Designing a minibinder against a pyridoxamine 5'-phosphate oxidase domain

The surface covered by the binder is a stretch of beta strands, flanked by loops and a helical patch, on a Solimonas protein annotated as containing a putative pyridoxamine 5'-phosphate oxidase domain. All structures and binding effects described here are computed, and none is measured.

Target: MGEAAVTLSAAQAAFIEGPRSIYATSCDARFRPSLARLLGCIVADDRRQLILLAHPLQADRLLHDVEQSGVLAVVFNAPETHQTLQLKGTGRRLAAPPADAEALVQRHLDAFVAALGPRGFTPELVHAVIRGSPEPAVAIGFRPQTLFEQTPGPQAGQRIAGNAP

Starting binder, 72 residues: MYLIEGFGIIDFFDDNYIVIVSYLTDENFEEPEFIIKAKDVSPSEALKLAKEKFKDFFDEYILEELDKILDN

This is the structural model for those sequences.
């Protein structure tokens, strides 16, 4: 029996597409994890799929593991509140990123810098560290199958949608 | 000056939790991850185990901010 994809609520999609720290993990055949910060996320119109944007060098191990295992877990964290949503499901590296991928990456980075507010950090520093080298982003198609509340606190780890992947 | 700009606990495959702390300083950005191998451990228990690693890694200023996040 296969696991069905979860349909994200409008509120969940808005949170995911907002200015979030995005962390993705996959694993190899020996279940050794790989991890990378992502550069952006688009929720598809049906709210059942995501397109994740990744740096091809920084996410090299993650991309390899996704291609081999299809296993993917993604966490979205709001830097101002530390509200955190985790999605588990299946991922696939896409042959080509969306045509507007670089604009989406830039929009994500600009929004993230703005969300940090006037904390004294320069936008140049944040962009250089988080964006890294200018290689064009690559895309991962992702079908979430379970959602978890991971905001630190008493409800952390609670499944909020779907069954175990 | 510092800011914890990201915090994550990932319930990962094969009885692992990955705890990520992303923080900014005046000159740097750090994103350490802490792998917690603990079968049948809740996220709260994984966080306790991670706190032992936090003490070995972070300066007291960052530990104080992490405590606020964890006690929210």
């Amino acid at each position: 029996m296969g696991e069905a994809a979860v349909t994200l609520s409008a509120a969940q999609a808005a949170f995911i597409e907002g200015p979030r720290s995005i962390y993705a993990t996959s694993c190899d055949a020996r279940f050794r994890p790989s991890l990378a910060r992502l550069l952006g996320c688009i929720v598809a119109d049906d709210r059942r799929q995501l397109i994740l944007l990744a740096h091809p060098l920084q996410a090299d191990r993650l991309l390899h593991d996704v291609e081999q295992s299809g296993v993917l877990a993604v966490v979205f964290n709001a830097p101002e509140t530390h509200q955190t949503l985790q999605l588990k499901g299946t991922g696939r590296r896409l042959a080509a990123p969306p045509a507007d991928a670089e604009a989406l990456v830039q929009r994500h980075l600009d929004a993230f810098v703005a969300a940090l507010g006037p904390r004294g950090f320069t936008p140049e520093l944040v962009h250089a560290v988080i964006r890294g080298s200018p290689e064009p982003a690559v895309a991962i198609g992702f079908r979430p199958q379970t959602l978890f509340e991971q905001t630190p606190g008493p409800q952390a780890g609670q499944r909020i949608a779907g069954n175990a992947p | 000056m510092y800011l914890i700009e990201g915090f994550g606990i990932i319930d990962f495959f094969d009885d692992n939790y990955i705890v990520i702390v992303s923080y900014l300083t005046d000159e740097n950005f750090e994103e350490p991850e802490f792998i917690i191998k603990a079968k049948d451990v809740s996220p709260s228990e994984a966080l306790k185990l991670a706190k032992e690693k936090f003490k070995d890694f972070f300066d007291e200023y960052i530990l104080e901010e992490l405590d606020k996040i964890l006690d929210n």

The binder's first strand runs across this surface, with Glu5 and Asp11 forming salt bridges to target Arg37 and Lys88. Two more strands and two helices add contacts. Each round edits the parent, meaning the best design so far.

Round 1 combines Y2F and D14S, and predicted binding is greatly reduced. In the parent's loops, Tyr2 grazes target Phe121 and Asp14 rests against target Phe31. The edits remove a hydroxyl and a negative charge, but the variant has no reliable placement on the target, so neither can be singled out.

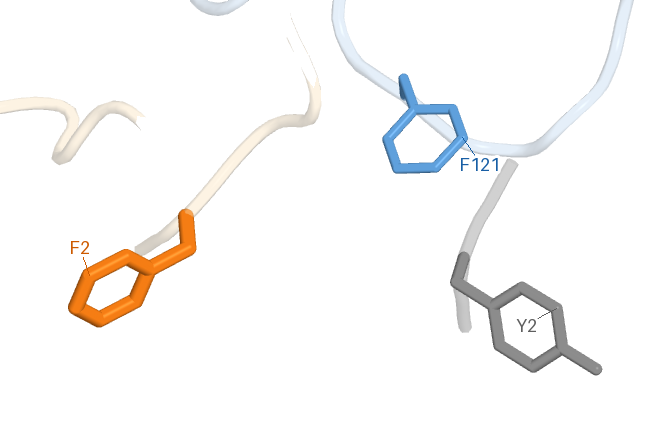
Y2F overlaid on the parent's pose near target Phe121, with the old side chain gray, the new one orange and target residues blue. In every panel, a dashed line is a polar contact in that particular model; the text follows the consensus of the predictions, so the two can differ.

Round 2 tries E27F with E33R, and predicted affinity is much lower. The binder's loop Glu27 and third-strand Glu33 only brush target Leu125 and Leu35, respectively. Such light contacts do not explain why the variant fails to dock convincingly.

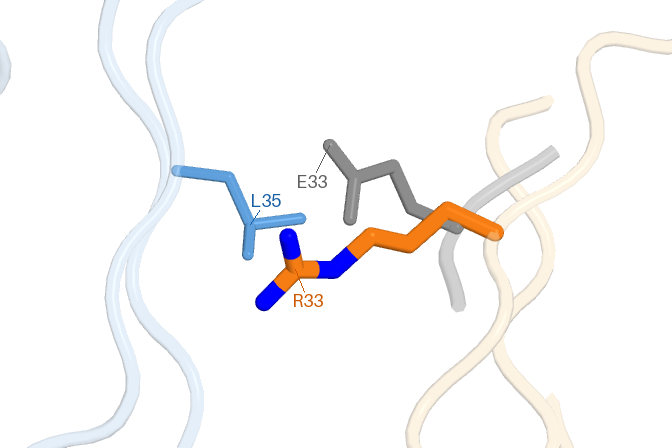
E33R beside target Leu35.

In round 3, N72S makes the modelled interaction weaker. Asn72, at the binder's end, lightly touches target Pro152 and Gly153, whereas the shorter serine holds no lasting contact. Elsewhere, binder Ser44 gains a hydrogen bond to the Gly153 backbone and binder Glu31 stops packing against target Arg37. The cause is unclear.

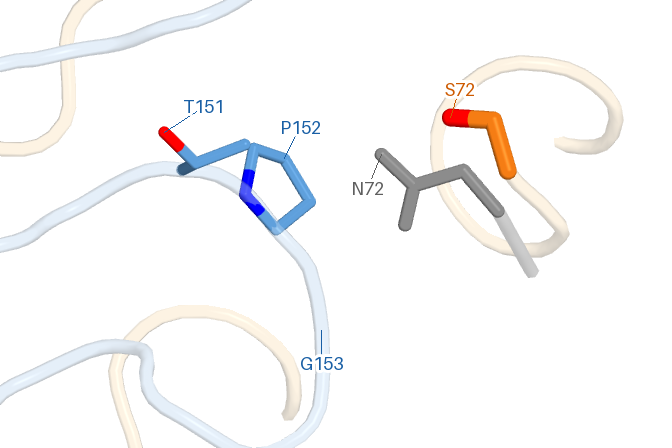
N72S with target Thr151, Pro152 and Gly153.

Round 4 makes I9V, and predicted binding is improved. In the first strand, isoleucine grazes target Val75, Gln86 and Gln150, and valine only the two glutamines. Binder Glu5 gains a hydrogen bond to target Tyr23, and binder Phe12 a backbone bond to target Lys88, while binder Phe7 loses its contacts with target Asn77 and Pro152. The smaller side chain may let the strand settle differently. Val9 is carried forward.

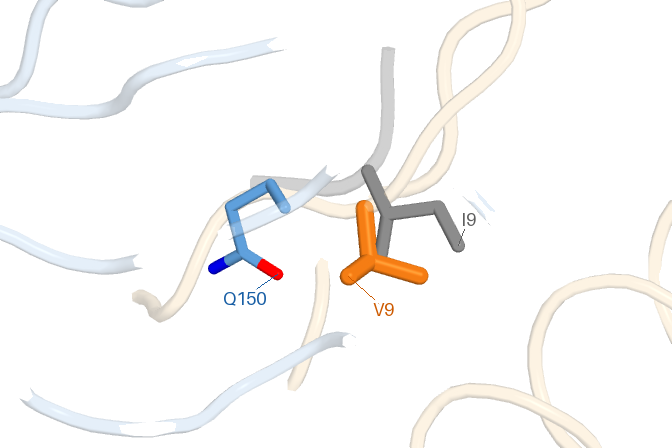
I9V beside target Gln150.

Round 5 pairs L3Y with P43F, which is predicted to be very damaging. The parent's first-strand Leu3 nestles against target Leu116, Arg119 and Phe121, and its first-helix Pro43 against target Ala156 and Gly157. Either aromatic ring might be too bulky, but the variant yields no trustworthy pose to check.

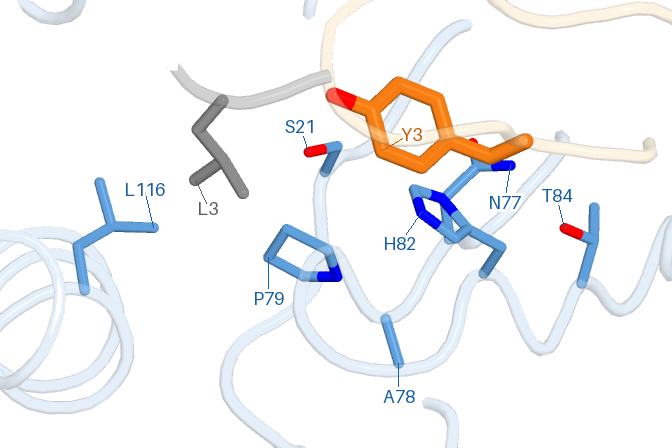
L3Y overlaid on the parent's pose, near target Ser21, Asn77, His82 and Leu116.

With E31Y in round 6, predicted affinity is higher. This third-strand position gives up a salt bridge to target Arg37 and instead lays a ring against target Tyr23, Leu35 and Ala36. Binder Phe29 also comes to pack against Arg37. Covering this largely nonpolar patch seems worth more than the charge pair, and Tyr31 joins the parent.

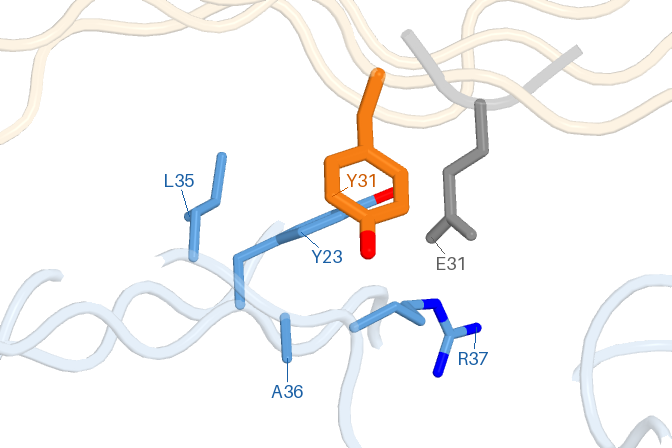
E31Y with target Tyr23, Leu35, Ala36 and Arg37, the old binder overlaid on the new pose.

Round 7 brings F12L and L24F, and the modelled interaction gets much weaker. In the first strand, Leu12 keeps target Thr25 and Ser26 and adds Ala73, but loses Cys27, Pro33 and the backbone bond to Lys88. In the second strand, Phe24 extends beyond target Phe121 to Phe112, Leu116 and Val126. Wider contact there may not compensate for loosening the first strand, though the edits are not separated.

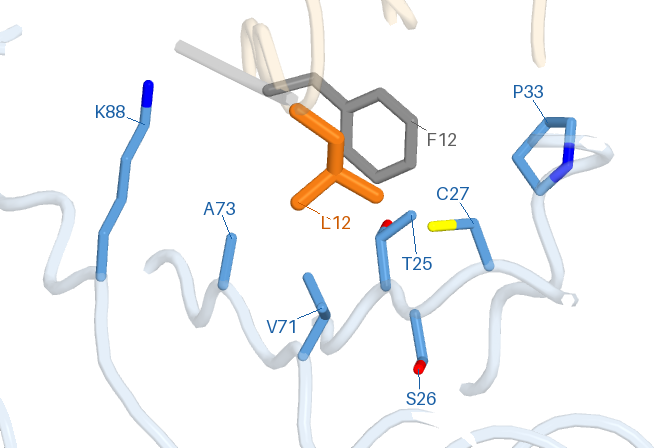
F12L among target Thr25, Ser26, Cys27, Pro33, Ala73 and Lys88.

Round 8 tests L47Y, and predicted binding is reduced. Tyrosine keeps this first-helix position against target Pro152 and adds a hydrogen bond to the backbone of target Gln150. However, binder Phe13 loses target Val71, Leu72 and Lys88, suggesting that a local gain can cost packing elsewhere.

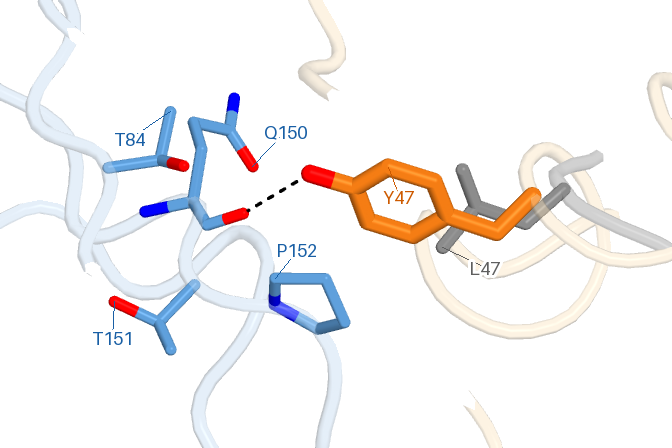
L47Y with target Thr84, Gln150, Thr151 and Pro152.

In round 9, G8Q and P32L together are predicted to be advantageous. First-strand Gly8 has no stable contact, while glutamine reaches target Val75 and Asn77. Third-strand position 32 has no lasting target contact with either residue, though replacing proline could ease the strand's geometry, and binder Tyr31 gains a hydrogen bond to the backbone of target Leu35. The credit cannot be divided, and both edits are kept.

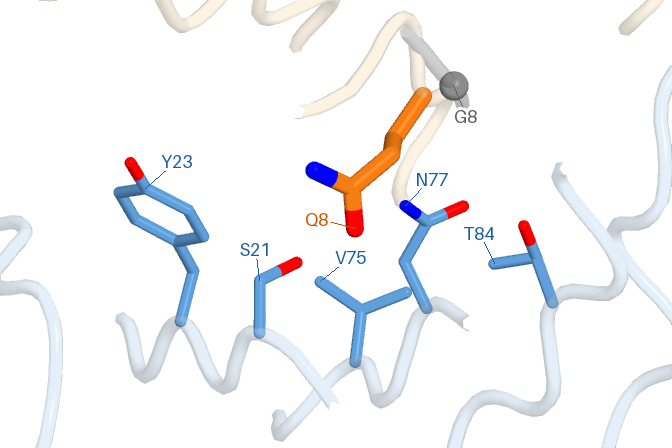
G8Q with target Ser21, Tyr23, Val75, Asn77 and Thr84.

Round 10 applies Q8K and F13M, and predicted affinity is far lower. Lys8 retains the glutamine's contacts and adds target Tyr23. Further along the binder's first strand, Phe13 touches target Cys27, Phe31, Val71, Leu72, Ala73 and Lys88, whereas methionine reaches only Cys27 and Phe31. That lost packing is a plausible cause, although the new charge could also matter.

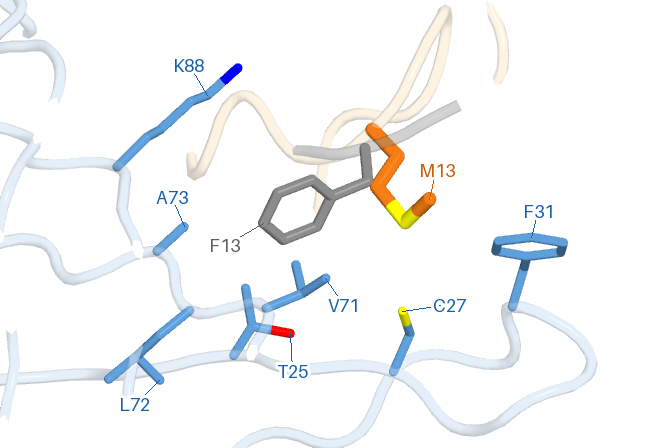
F13M among target Cys27, Phe31, Val71, Leu72, Ala73 and Lys88.

For E5R with S22Y, in round 11, predicted binding is sharply reduced. Binder Glu5 pairs with target Arg37 and hydrogen-bonds to target Tyr23, against which second-strand Ser22 also sits. Arginine could bring like charges together and tyrosine could crowd the site, but no dependable pose emerges to show either.

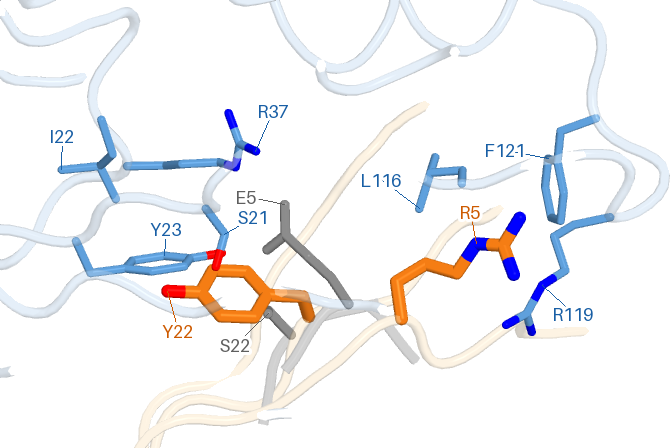
E5R and S22Y overlaid on the parent's pose, near target Ser21, Tyr23, Arg37 and Phe121.

Round 12 makes D11E, and the modelled interaction becomes far weaker. Glutamate keeps the backbone bond to target Gln86 and the packing against target Phe148, but loses both the salt bridge and the backbone bond to target Lys88. Binder Phe12 loses its bond to Lys88 too. The charge is the same, so one extra methylene appears enough to upset the strand's fit.

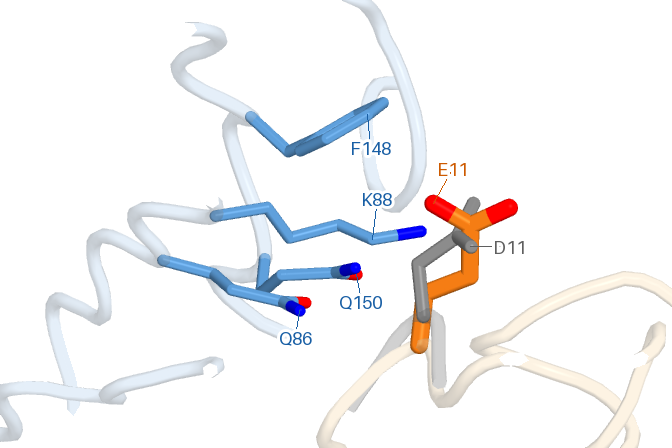
D11E with target Gln86, Lys88, Phe148 and Gln150.

Round 13 combines E33R with S44T, and predicted affinity is lower. Binder Arg33 only skims target Pro33 and Leu35. In the first helix, Thr44 keeps serine's hydrogen bond to the backbone of target Gly153 and adds packing there. Binder Asp11 and Tyr31 lose their bonds to target Lys88's and Leu35's backbones, which may explain the decline without identifying the responsible edit.

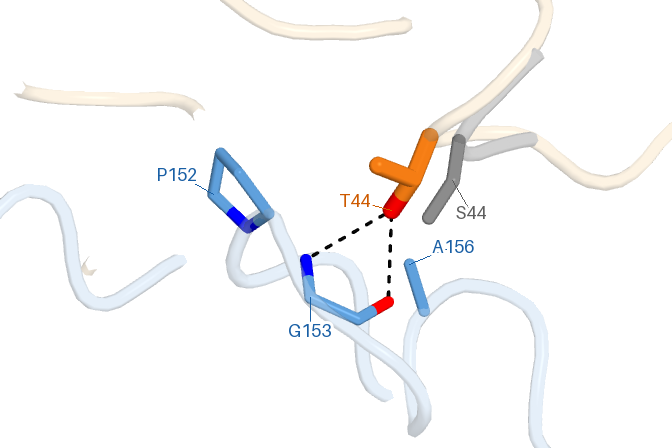
S44T with target Pro152, Gly153 and Ala156.

In round 14, F13M alone is predicted to be highly damaging. Of the residues that binder Phe13 touches, methionine holds only target Phe31, and binder Glu5 and Asp11 also lose contacts. This edit could therefore account for round 10 by itself. A broad, rigid ring apparently fills the site as a flexible chain cannot.

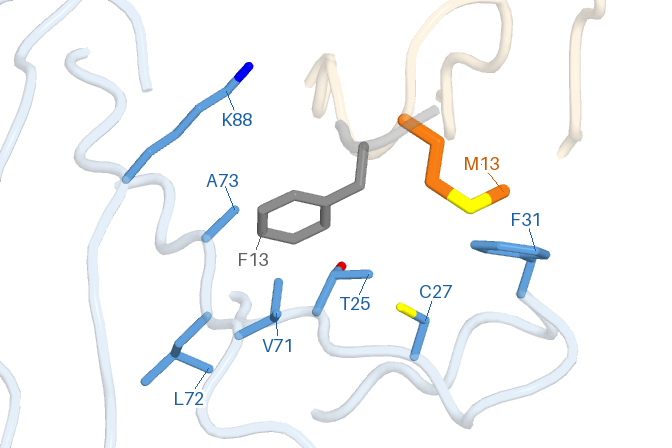
F13M with target Thr25, Cys27, Phe31, Val71, Leu72, Ala73 and Lys88.

Round 15 introduces I4L and S44Q, and predicted binding is improved. First-strand Ile4 makes no regular contact, while leucine brushes target Leu116. Gln44 hydrogen-bonds to and packs against target Gly153, much as threonine does, so those contacts alone do not explain the gain. Binder Leu3 and Leu24 also pick up target Pro118 and Val126, respectively. Both edits pass into the parent.

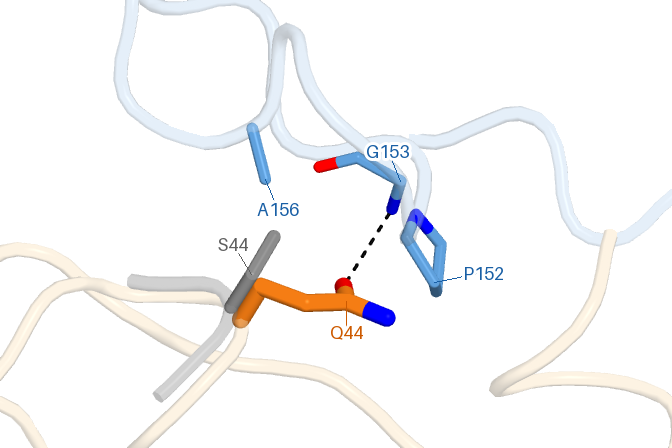
S44Q with target Pro152, Gly153 and Ala156.

Round 16 pairs V9H with D26M, and the modelled interaction is much weaker. Binder Val9 lightly touches target Val75, Gln86 and Gln150, and loop Asp26 grazes target Phe121 and Leu125. Histidine might crowd the first strand, but without a credible pose neither edit can be blamed.

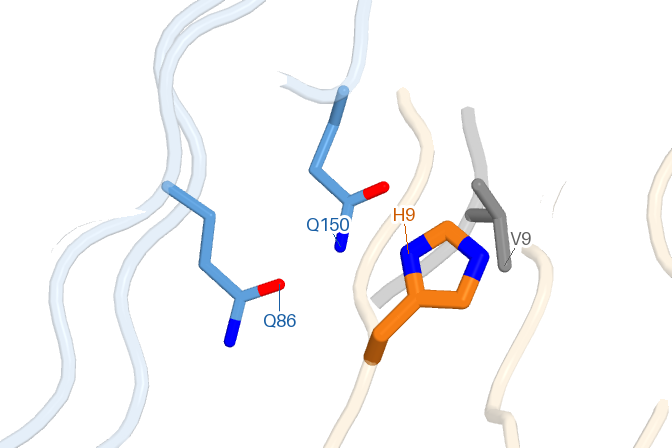
V9H overlaid on the parent's pose, with target Gln86 and Gln150.

The best design overall comes from round 15 and carries I4L, G8Q, I9V, E31Y, P32L and S44Q. Its predicted binding is greatly improved over the start, and its interface is modelled with confidence.

Final binder: MYLLEGFQVIDFFDDNYIVIVSYLTDENFEYLEFIIKAKDVSPQEALKLAKEKFKDFFDEYILEELDKILDN

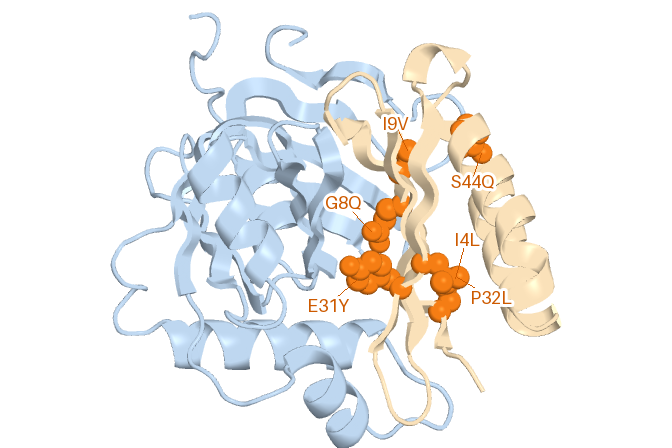
The final complex, with the target pale blue, the binder pale orange and side chains that differ from the start as orange spheres.

The predictions favor a closely fitted first strand. Single edits support a short acid at binder position 11 for target Lys88, phenylalanine at 13 for the patch around target Phe31 and Val71, and valine over isoleucine at 9. Beyond that strand, they favor tyrosine at 31 against target Tyr23 and Leu35, leucine over tyrosine at 47, and asparagine over serine at 72.

Paired edits give less certain support to binder Leu3 against target Leu116, Glu5 facing target Arg37, Gln8 beside target Asn77, Phe12 against target Cys27 and Pro33, and Gln44 at target Gly153. The predictions argue against lengthening Asp11, replacing the ring of Phe13 with a flexible chain, and accepting a new contact at the expense of the first strand's hold.